# Side-chain swaps in a nanobody against a SnoaL-like protein

The target is a bacterial SnoaL-like domain-containing protein.

Target sequence: MTPFDDPQAELAWMFLQSLCEGGDLDEGFALLSNDFTYWSIVTRTELDKKTFRRAVERRKQVFEVNIELIRCVNEGETVVVEGHCDGVSADRTRYDSPFVCIFETRDGMIISLREYSDTQSLAEVYPVACATPGRC

Starting nanobody, numbered sequentially along the chain: QVQLVESGGGLVQAGGSLRLSCTASGRISEILLYAWFRQAPGKEREFLATVFVSSDRKYYMDSVKGRFTISRDKGKNTVYLQMDSLKPEDTAVYYCTATISSDDYEYYWGQGTQVTVSS

This is the structural model for those sequences.
Amino acid sequence: MTPFDDPQAELAWMFLQSLCEGGDLDEGFALLSNDFTYWSIVTRTELDKKTFRRAVERRKQVFEVNIELIRCVNEGETVVVEGHCDGVSADRTRYDSPFVCIFETRDGMIISLREYSDTQSLAEVYPVACATPGRC
Amino acid sequence: QVQLVESGGGLVQAGGSLRLSCTASGRISEILLYAWFRQAPGKEREFLATVFVSSDRKYYMDSVKGRFTISRDKGKNTVYLQMDSLKPEDTAVYYCTATISSDDYEYYWGQGTQVTVSS
Repeated sequence: MTPFDDPQAELAWMFLQSLCEGGDLDEGFALLSNDFTYWSIVTRTELDKKTFRRAVERRKQVFEVNIELIRCVNEGETVVVEGHCDGVSADRTRYDSPFVCIFETRDGMIISLREYSDTQSLAEVYPVACATPGRC
Repeated sequence: QVQLVESGGGLVQAGGSLRLSCTASGRISEILLYAWFRQAPGKEREFLATVFVSSDRKYYMDSVKGRFTISRDKGKNTVYLQMDSLKPEDTAVYYCTATISSDDYEYYWGQGTQVTVSS
């Protein structure tokens, strides 16, 4: 099920959902090119596909998240997704952050993702990761 | 370690329909998704549609959405592309692909089947 008419917005949202609670990481990562790169405002560090997967797995060990779509805009093979992310850590601390993700796509695959989110909200649930680049 | 064989291509008039089949063999239990691509003479390869094996979720490019349908026979190792309302612009070699879970996701391609749509 997709709220989008645009297939590249649909691709981006499917990928983001795969990272959330109940998502299938193998299916999600199959949508990424092998030379995929990830960048985040939190760490300001670029990760390759394998390193990004390990970072997602570590985050899921600390807390799970769910996302809501606010809006999506795309032009050609560039997709911008605005959404809202929430989660609760094991000690019941709540993570609550708006986000913007900028995707580049090619041939039905995602080749890069740049993520902008609230770094202070993340520090409240996962302070060690936010203080150490590449730890997220 | 995965072989994909496409069939069902041929000559059809504009407005007609064709159904392509793709049969997989080898490490089929490890396949995460199947996809269809096409390549017209002198153009780059174009992604068309994907189906996920576990979830059965489907995804289509705008150029074919509403006209083409990807599906699987869950009891068999076969994926289909039903192509309706064909246009001369759909003339191309159509390729089936499969993606396998491993350390570095592996992508396998069939040899292709020709579809020609006459006006």

Every structure and effect described here comes from a computer model's assessment of the interface, not from measurement.

## CDR2 and the target's N-terminal helix

Q: What does Y59D, in the binder's CDR2, do to the starting design?

A: Predicted affinity falls sharply. In the reference, meaning the best design so far, Y59 lies against the target's P7, E10, L11 and M14 and hydrogen-bonds to the backbone of P7. The variant cannot be placed on the target with confidence. Aspartate probably fails to cover this largely nonpolar patch, and it would bring a negative charge near the target's E10. Y59 stays.

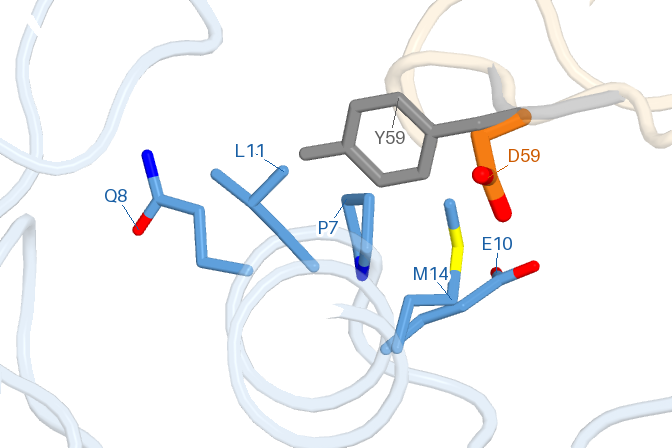
Y59D laid onto the reference pose near the target's P7, Q8, E10, L11 and M14, with the old side chain gray, the new one orange and target residues blue. The close-ups each come from a single predicted structure, whose polar contacts are dashed; some don't hold up in repeat predictions, and the text doesn't count them.

## The rim around the target's D26 and K50

Q: How do S54G in CDR2 and S101P and D103N in CDR3 fare together?

A: The variant underperforms in silico and is set aside. The original residues only graze the target: S54 at D24 and E27, S101 at D26, and D103 at K50. No reliable pose emerges after the swaps. Glycine loosens a backbone, proline restricts it, and asparagine removes a charge, so any of them could contribute and none can be singled out.

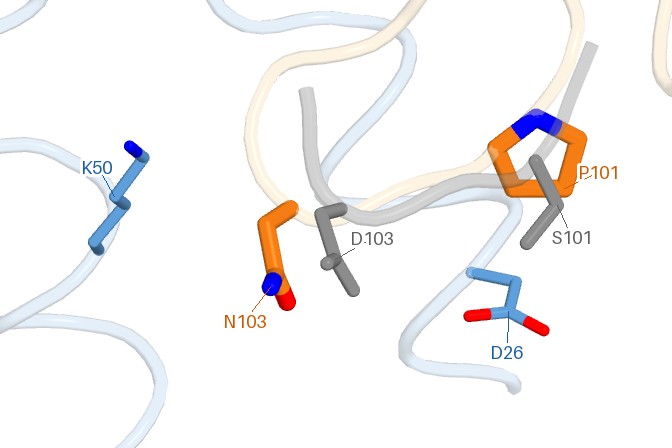
D103N and S101P, with the target's D26 and K50.

Q: What happens with D103T alone?

A: Predicted affinity is essentially unchanged. The binder's D103 only brushes the target's K50, and threonine makes no lasting contact with the target. The charge here seems to contribute little in this design. The reference keeps D103.

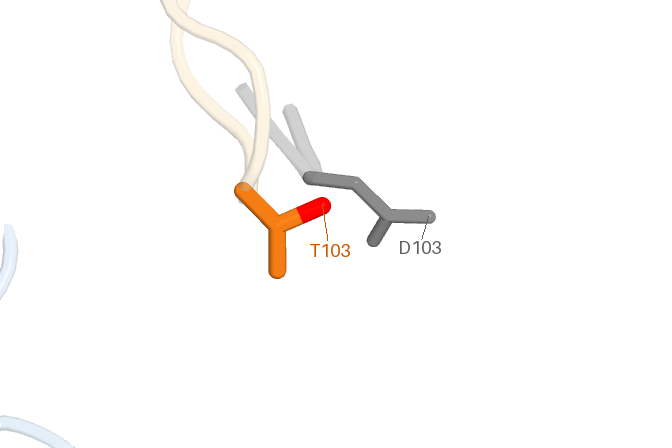
D103T, with no target residue near enough to be drawn.

Q: What is the effect of S101V, also in CDR3?

A: The predicted effect is negative. Serine sits just within reach of the target's D26, while the valine variant has no dependable pose. Valine branches right beside the backbone and may suit the loop's shape poorly, though so faint an original contact cannot settle the cause. S101 remains.

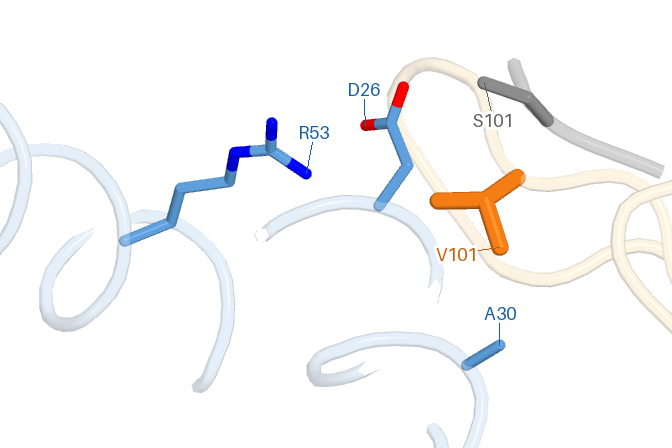
S101V laid onto the reference pose, with the target's D26, A30 and R53.

Q: How does the CDR3 swap D104N compare with the reference?

A: The two are about level in silico. D104 forms a salt bridge with the target's K50, whereas N104 instead has a backbone hydrogen bond with the target's N34. Either the new bond compensates or the salt bridge is worth little, as is common for charge pairs exposed to water. The swap is not carried forward.

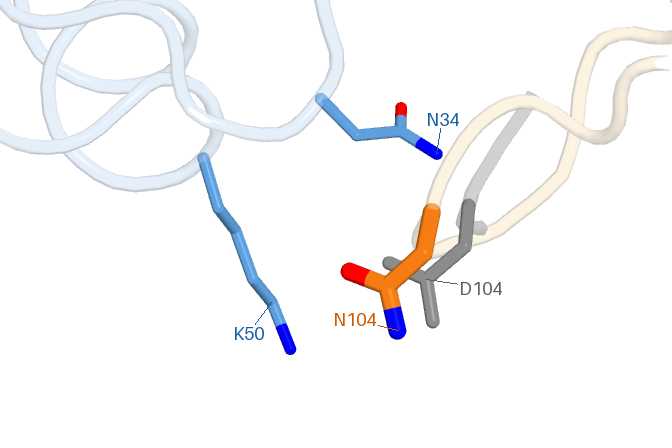
D104N, with the target's N34 and K50.

## The loops facing the target's D24 to N34

Q: What follows from L32I in CDR1?

A: Predicted affinity rises. Leucine rests on the target's D26 alone, while isoleucine contacts D26, E27 and A30. The two side chains are equal in size and similarly nonpolar, so the gain probably comes from shape, with the shifted branch fitting more of the helix surface. Elsewhere, the binder's Y59 gains packing on the target's L31 and loses it on P7. This variant becomes the reference.

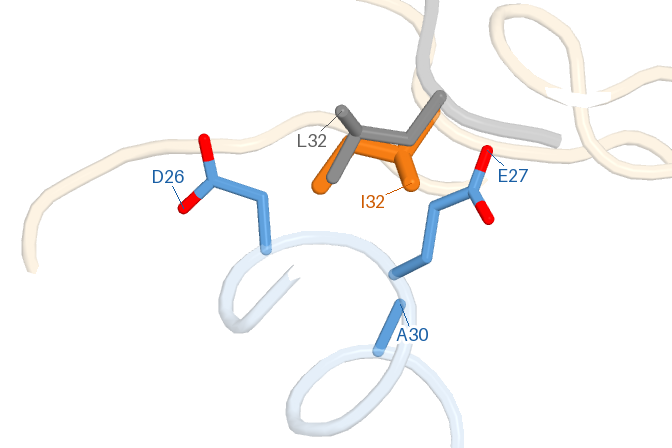
L32I, with the target's D26, E27 and A30.

Q: What does S54K in CDR2 do on this background?

A: It outperforms the reference in silico. Serine hardly reaches the target's D24 and E27, but lysine forms a salt bridge with D24. A long, positively charged side chain is a natural partner for this acidic stretch, which likely explains the gain even though the binder's Y59 loses its contact with the target's L31. K54 joins I32 in the reference.

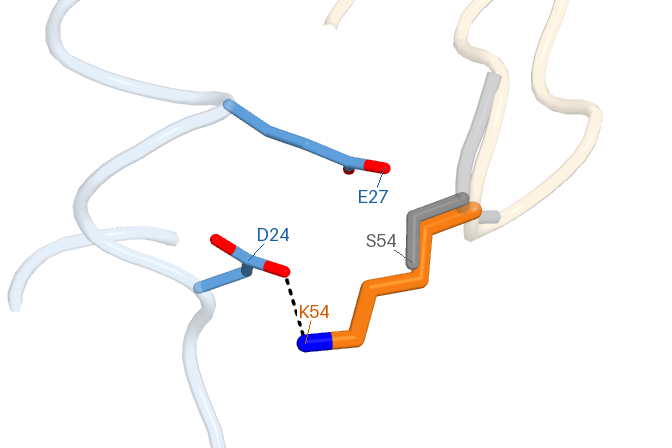
S54K, with the target's D24 and E27.

Q: How does D104E in CDR3 fare?

A: The predicted effect is neutral. In the current reference, D104 is only loosely in touch with the target's N34 and K50, and glutamate merely skims N34. The extra carbon keeps the charge but finds no firm partner. Together with D104N, this suggests a tolerant position. D104 stays for now.

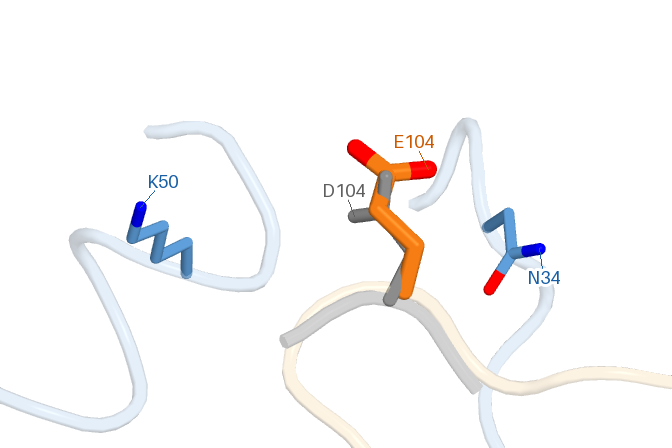
D104E, with the target's N34 and K50.

## Packing against the target's helices

Q: What does Y59D do with I32 and K54 in place?

A: The variant underperforms by a wide margin in silico. Y59 in this reference covers the target's P7, L11 and M14, and with aspartate the model again finds no convincing placement. The swaps adopted elsewhere apparently cannot make up for a short, charged residue facing these nonpolar side chains. Tyrosine is retained.

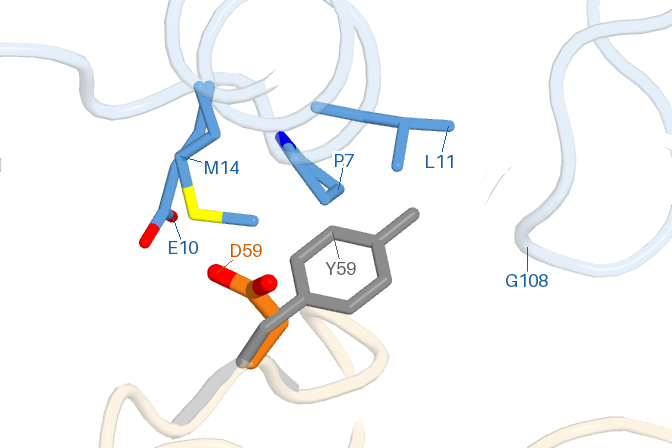
Y59D laid onto the reference pose, with the target's P7, E10, L11, M14 and G108.

Q: What is the result of I32F in CDR1?

A: Predicted affinity falls steeply. Isoleucine fits against the target's D26, E27 and A30, while phenylalanine leaves the pose uncertain. Leucine, isoleucine and phenylalanine are all hydrophobic, so that property cannot account for their differences. More likely the space beside the helix is too tight for a large, rigid ring. The reference keeps I32.

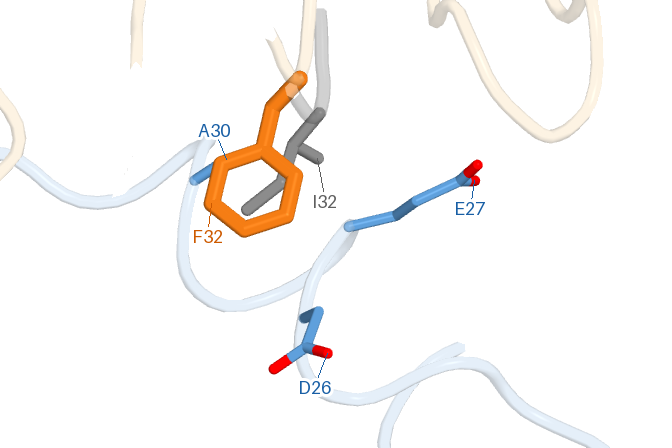
I32F, with the target's D26, E27 and A30.

Q: How does Y59M in CDR2 compare?

A: Predicted affinity holds about steady. Tyrosine touches the target's P7, L11 and M14, and methionine retains only L11. Set beside the aspartate variants, this suggests that the position needs a sizeable, mostly nonpolar side chain reaching L11, and that the aromatic ring is optional. With no clear gain, Y59 stays.

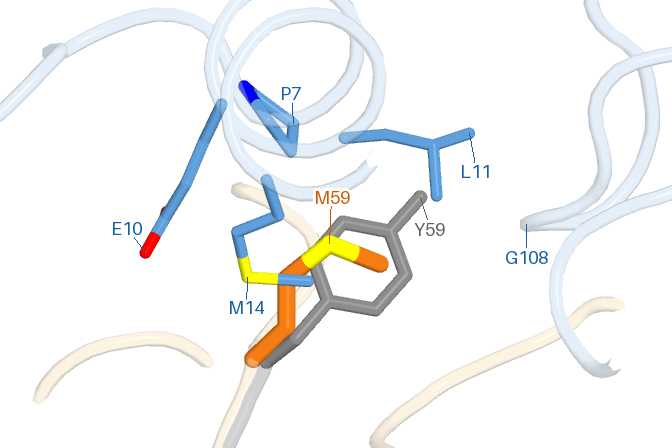
Y59M, with the target's P7, E10, L11, M14 and G108.

## CDR3 along the target's D26 to N34

Q: What do T99I, S101L and D104E do together in CDR3?

A: Their combined predicted effect is positive. The clearest change is at the binder's position 101, where leucine packs against the target's D26, which serine scarcely reached. I99, like the threonine before it, only grazes the target's A30. E104 makes faint contact with the target's K50, and the binder's L33 loses its packing on A30.

D104E alone was neutral on this same reference, which points toward the other two swaps, but neither is tested separately. Leucine branches farther from the backbone than valine and reaches farther, so it may suit position 101 where valine did not, although the surrounding sequence also differs. All three swaps enter the reference.

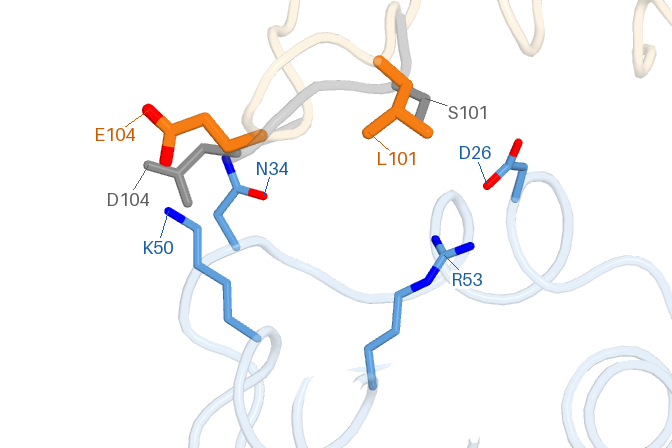
D104E and S101L, with the target's D26, N34, K50 and R53.

Q: What comes of Y105N in the same loop?

A: Predicted affinity rises. Y105 lies against the target's F29, A30 and K49 and hydrogen-bonds to R53 and the backbone of D26. Asparagine gives these contacts up and instead hydrogen-bonds to the target's K49 and to the backbone of its A30 and L32. A backbone hydrogen bond with the target's N34 is present in both designs.

A small amide can both donate and accept hydrogen bonds, and it seems to suit the exposed backbone at the end of this helix better than a ring does. Its neighbours adjust too: the binder's L101 now reaches the target's F29, and E104 packs on the target's N34 while Y107 loses that contact. Some of the gain may come from this rearrangement. N105 is carried forward.

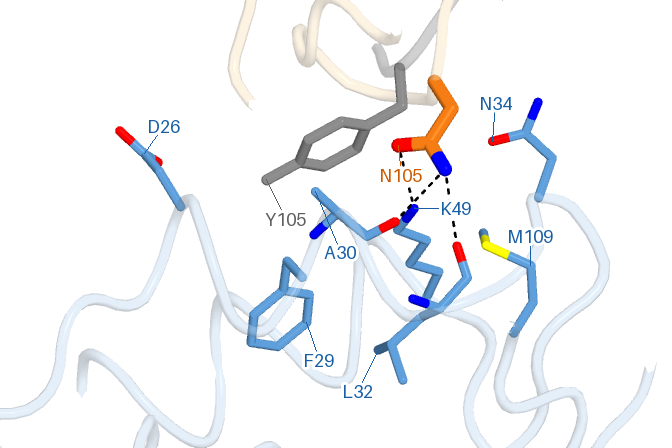
Y105N, with the target's D26, F29, A30, L32, N34, K49 and M109.

## Other positions in CDR2 and CDR1

Q: What is the effect of K58T in CDR2?

A: The variant matches the reference in silico, or nearly so. Lysine and threonine both make only marginal contact with the target's E10. The lysine forms no salt bridge there, which may be why its charge is dispensable. K58 is kept.

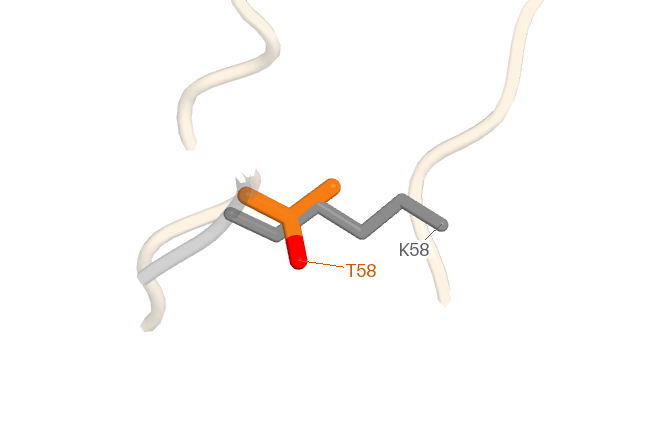
K58T, with no target residue near enough to be drawn.

Q: What does I28T in CDR1 do?

A: Predicted affinity hardly moves. Neither isoleucine nor threonine has a persistent contact with the target, so making this position more polar appears to matter little to the interface. I28 is kept.

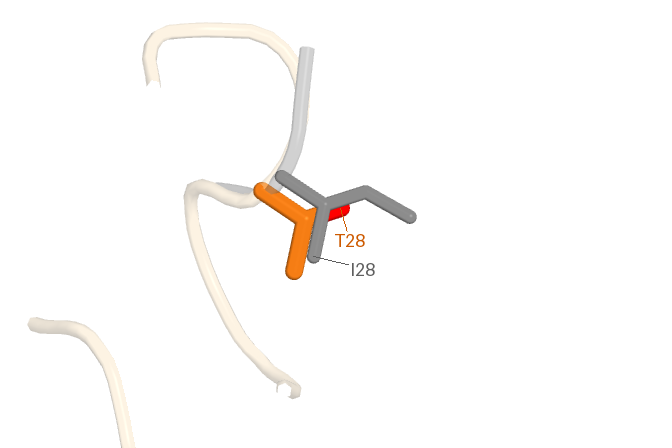
I28T, with no target residue near enough to be drawn.

## What this target wants from a binder

The best design carries L32I, S54K, T99I, S101L, D104E and Y105N. It far outperforms the starting nanobody in silico, and its interface is predicted with confidence.

Final sequence: QVQLVESGGGLVQAGGSLRLSCTASGRISEIILYAWFRQAPGKEREFLATVFVKSDRKYYMDSVKGRFTISRDKGKNTVYLQMDSLKPEDTAVYYCTAIILSDENEYYWGQGTQVTVSS

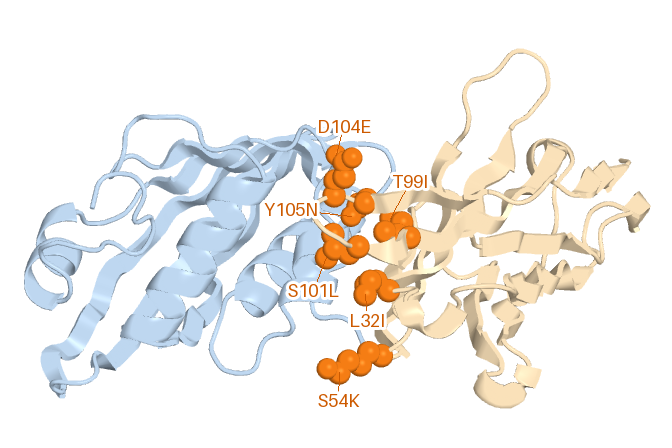
The whole final complex, with the target pale blue, the binder pale orange and the side chains that differ from the start as orange spheres.

The predictions favor nonpolar cover for the target's L11, M14 and L31. The binder's F52 and Y59 supply much of it in the final design. Methionine is tolerated at position 59, while aspartate is strongly disfavored. The framework adds contacts that no swap tests: F47 on the target's D107 and G108, and M61 and D62 on its P7.

Along the target's D26 to A30, the predictions favor aliphatic side chains of a particular shape. Isoleucine does better than leucine at binder position 32, and phenylalanine is to be avoided there. L101 on the target's D26 and F29 and I99 on its M109 belong to the best design, though they are supported only as part of a group of swaps. Valine at 101 is disfavored.

Among polar contacts, the predictions favor lysine at binder position 54 to pair with the target's D24, beside the untested S55 that hydrogen-bonds to its E27. They also favor a compact amide at 105 to engage the target's K49 and the backbone of its A30 and L32. Binder positions 28, 58, 103 and 104 accept the single swaps tried with little predicted effect, so the modelled interface appears to depend much more on positions 32, 54, 59, 101 and 105.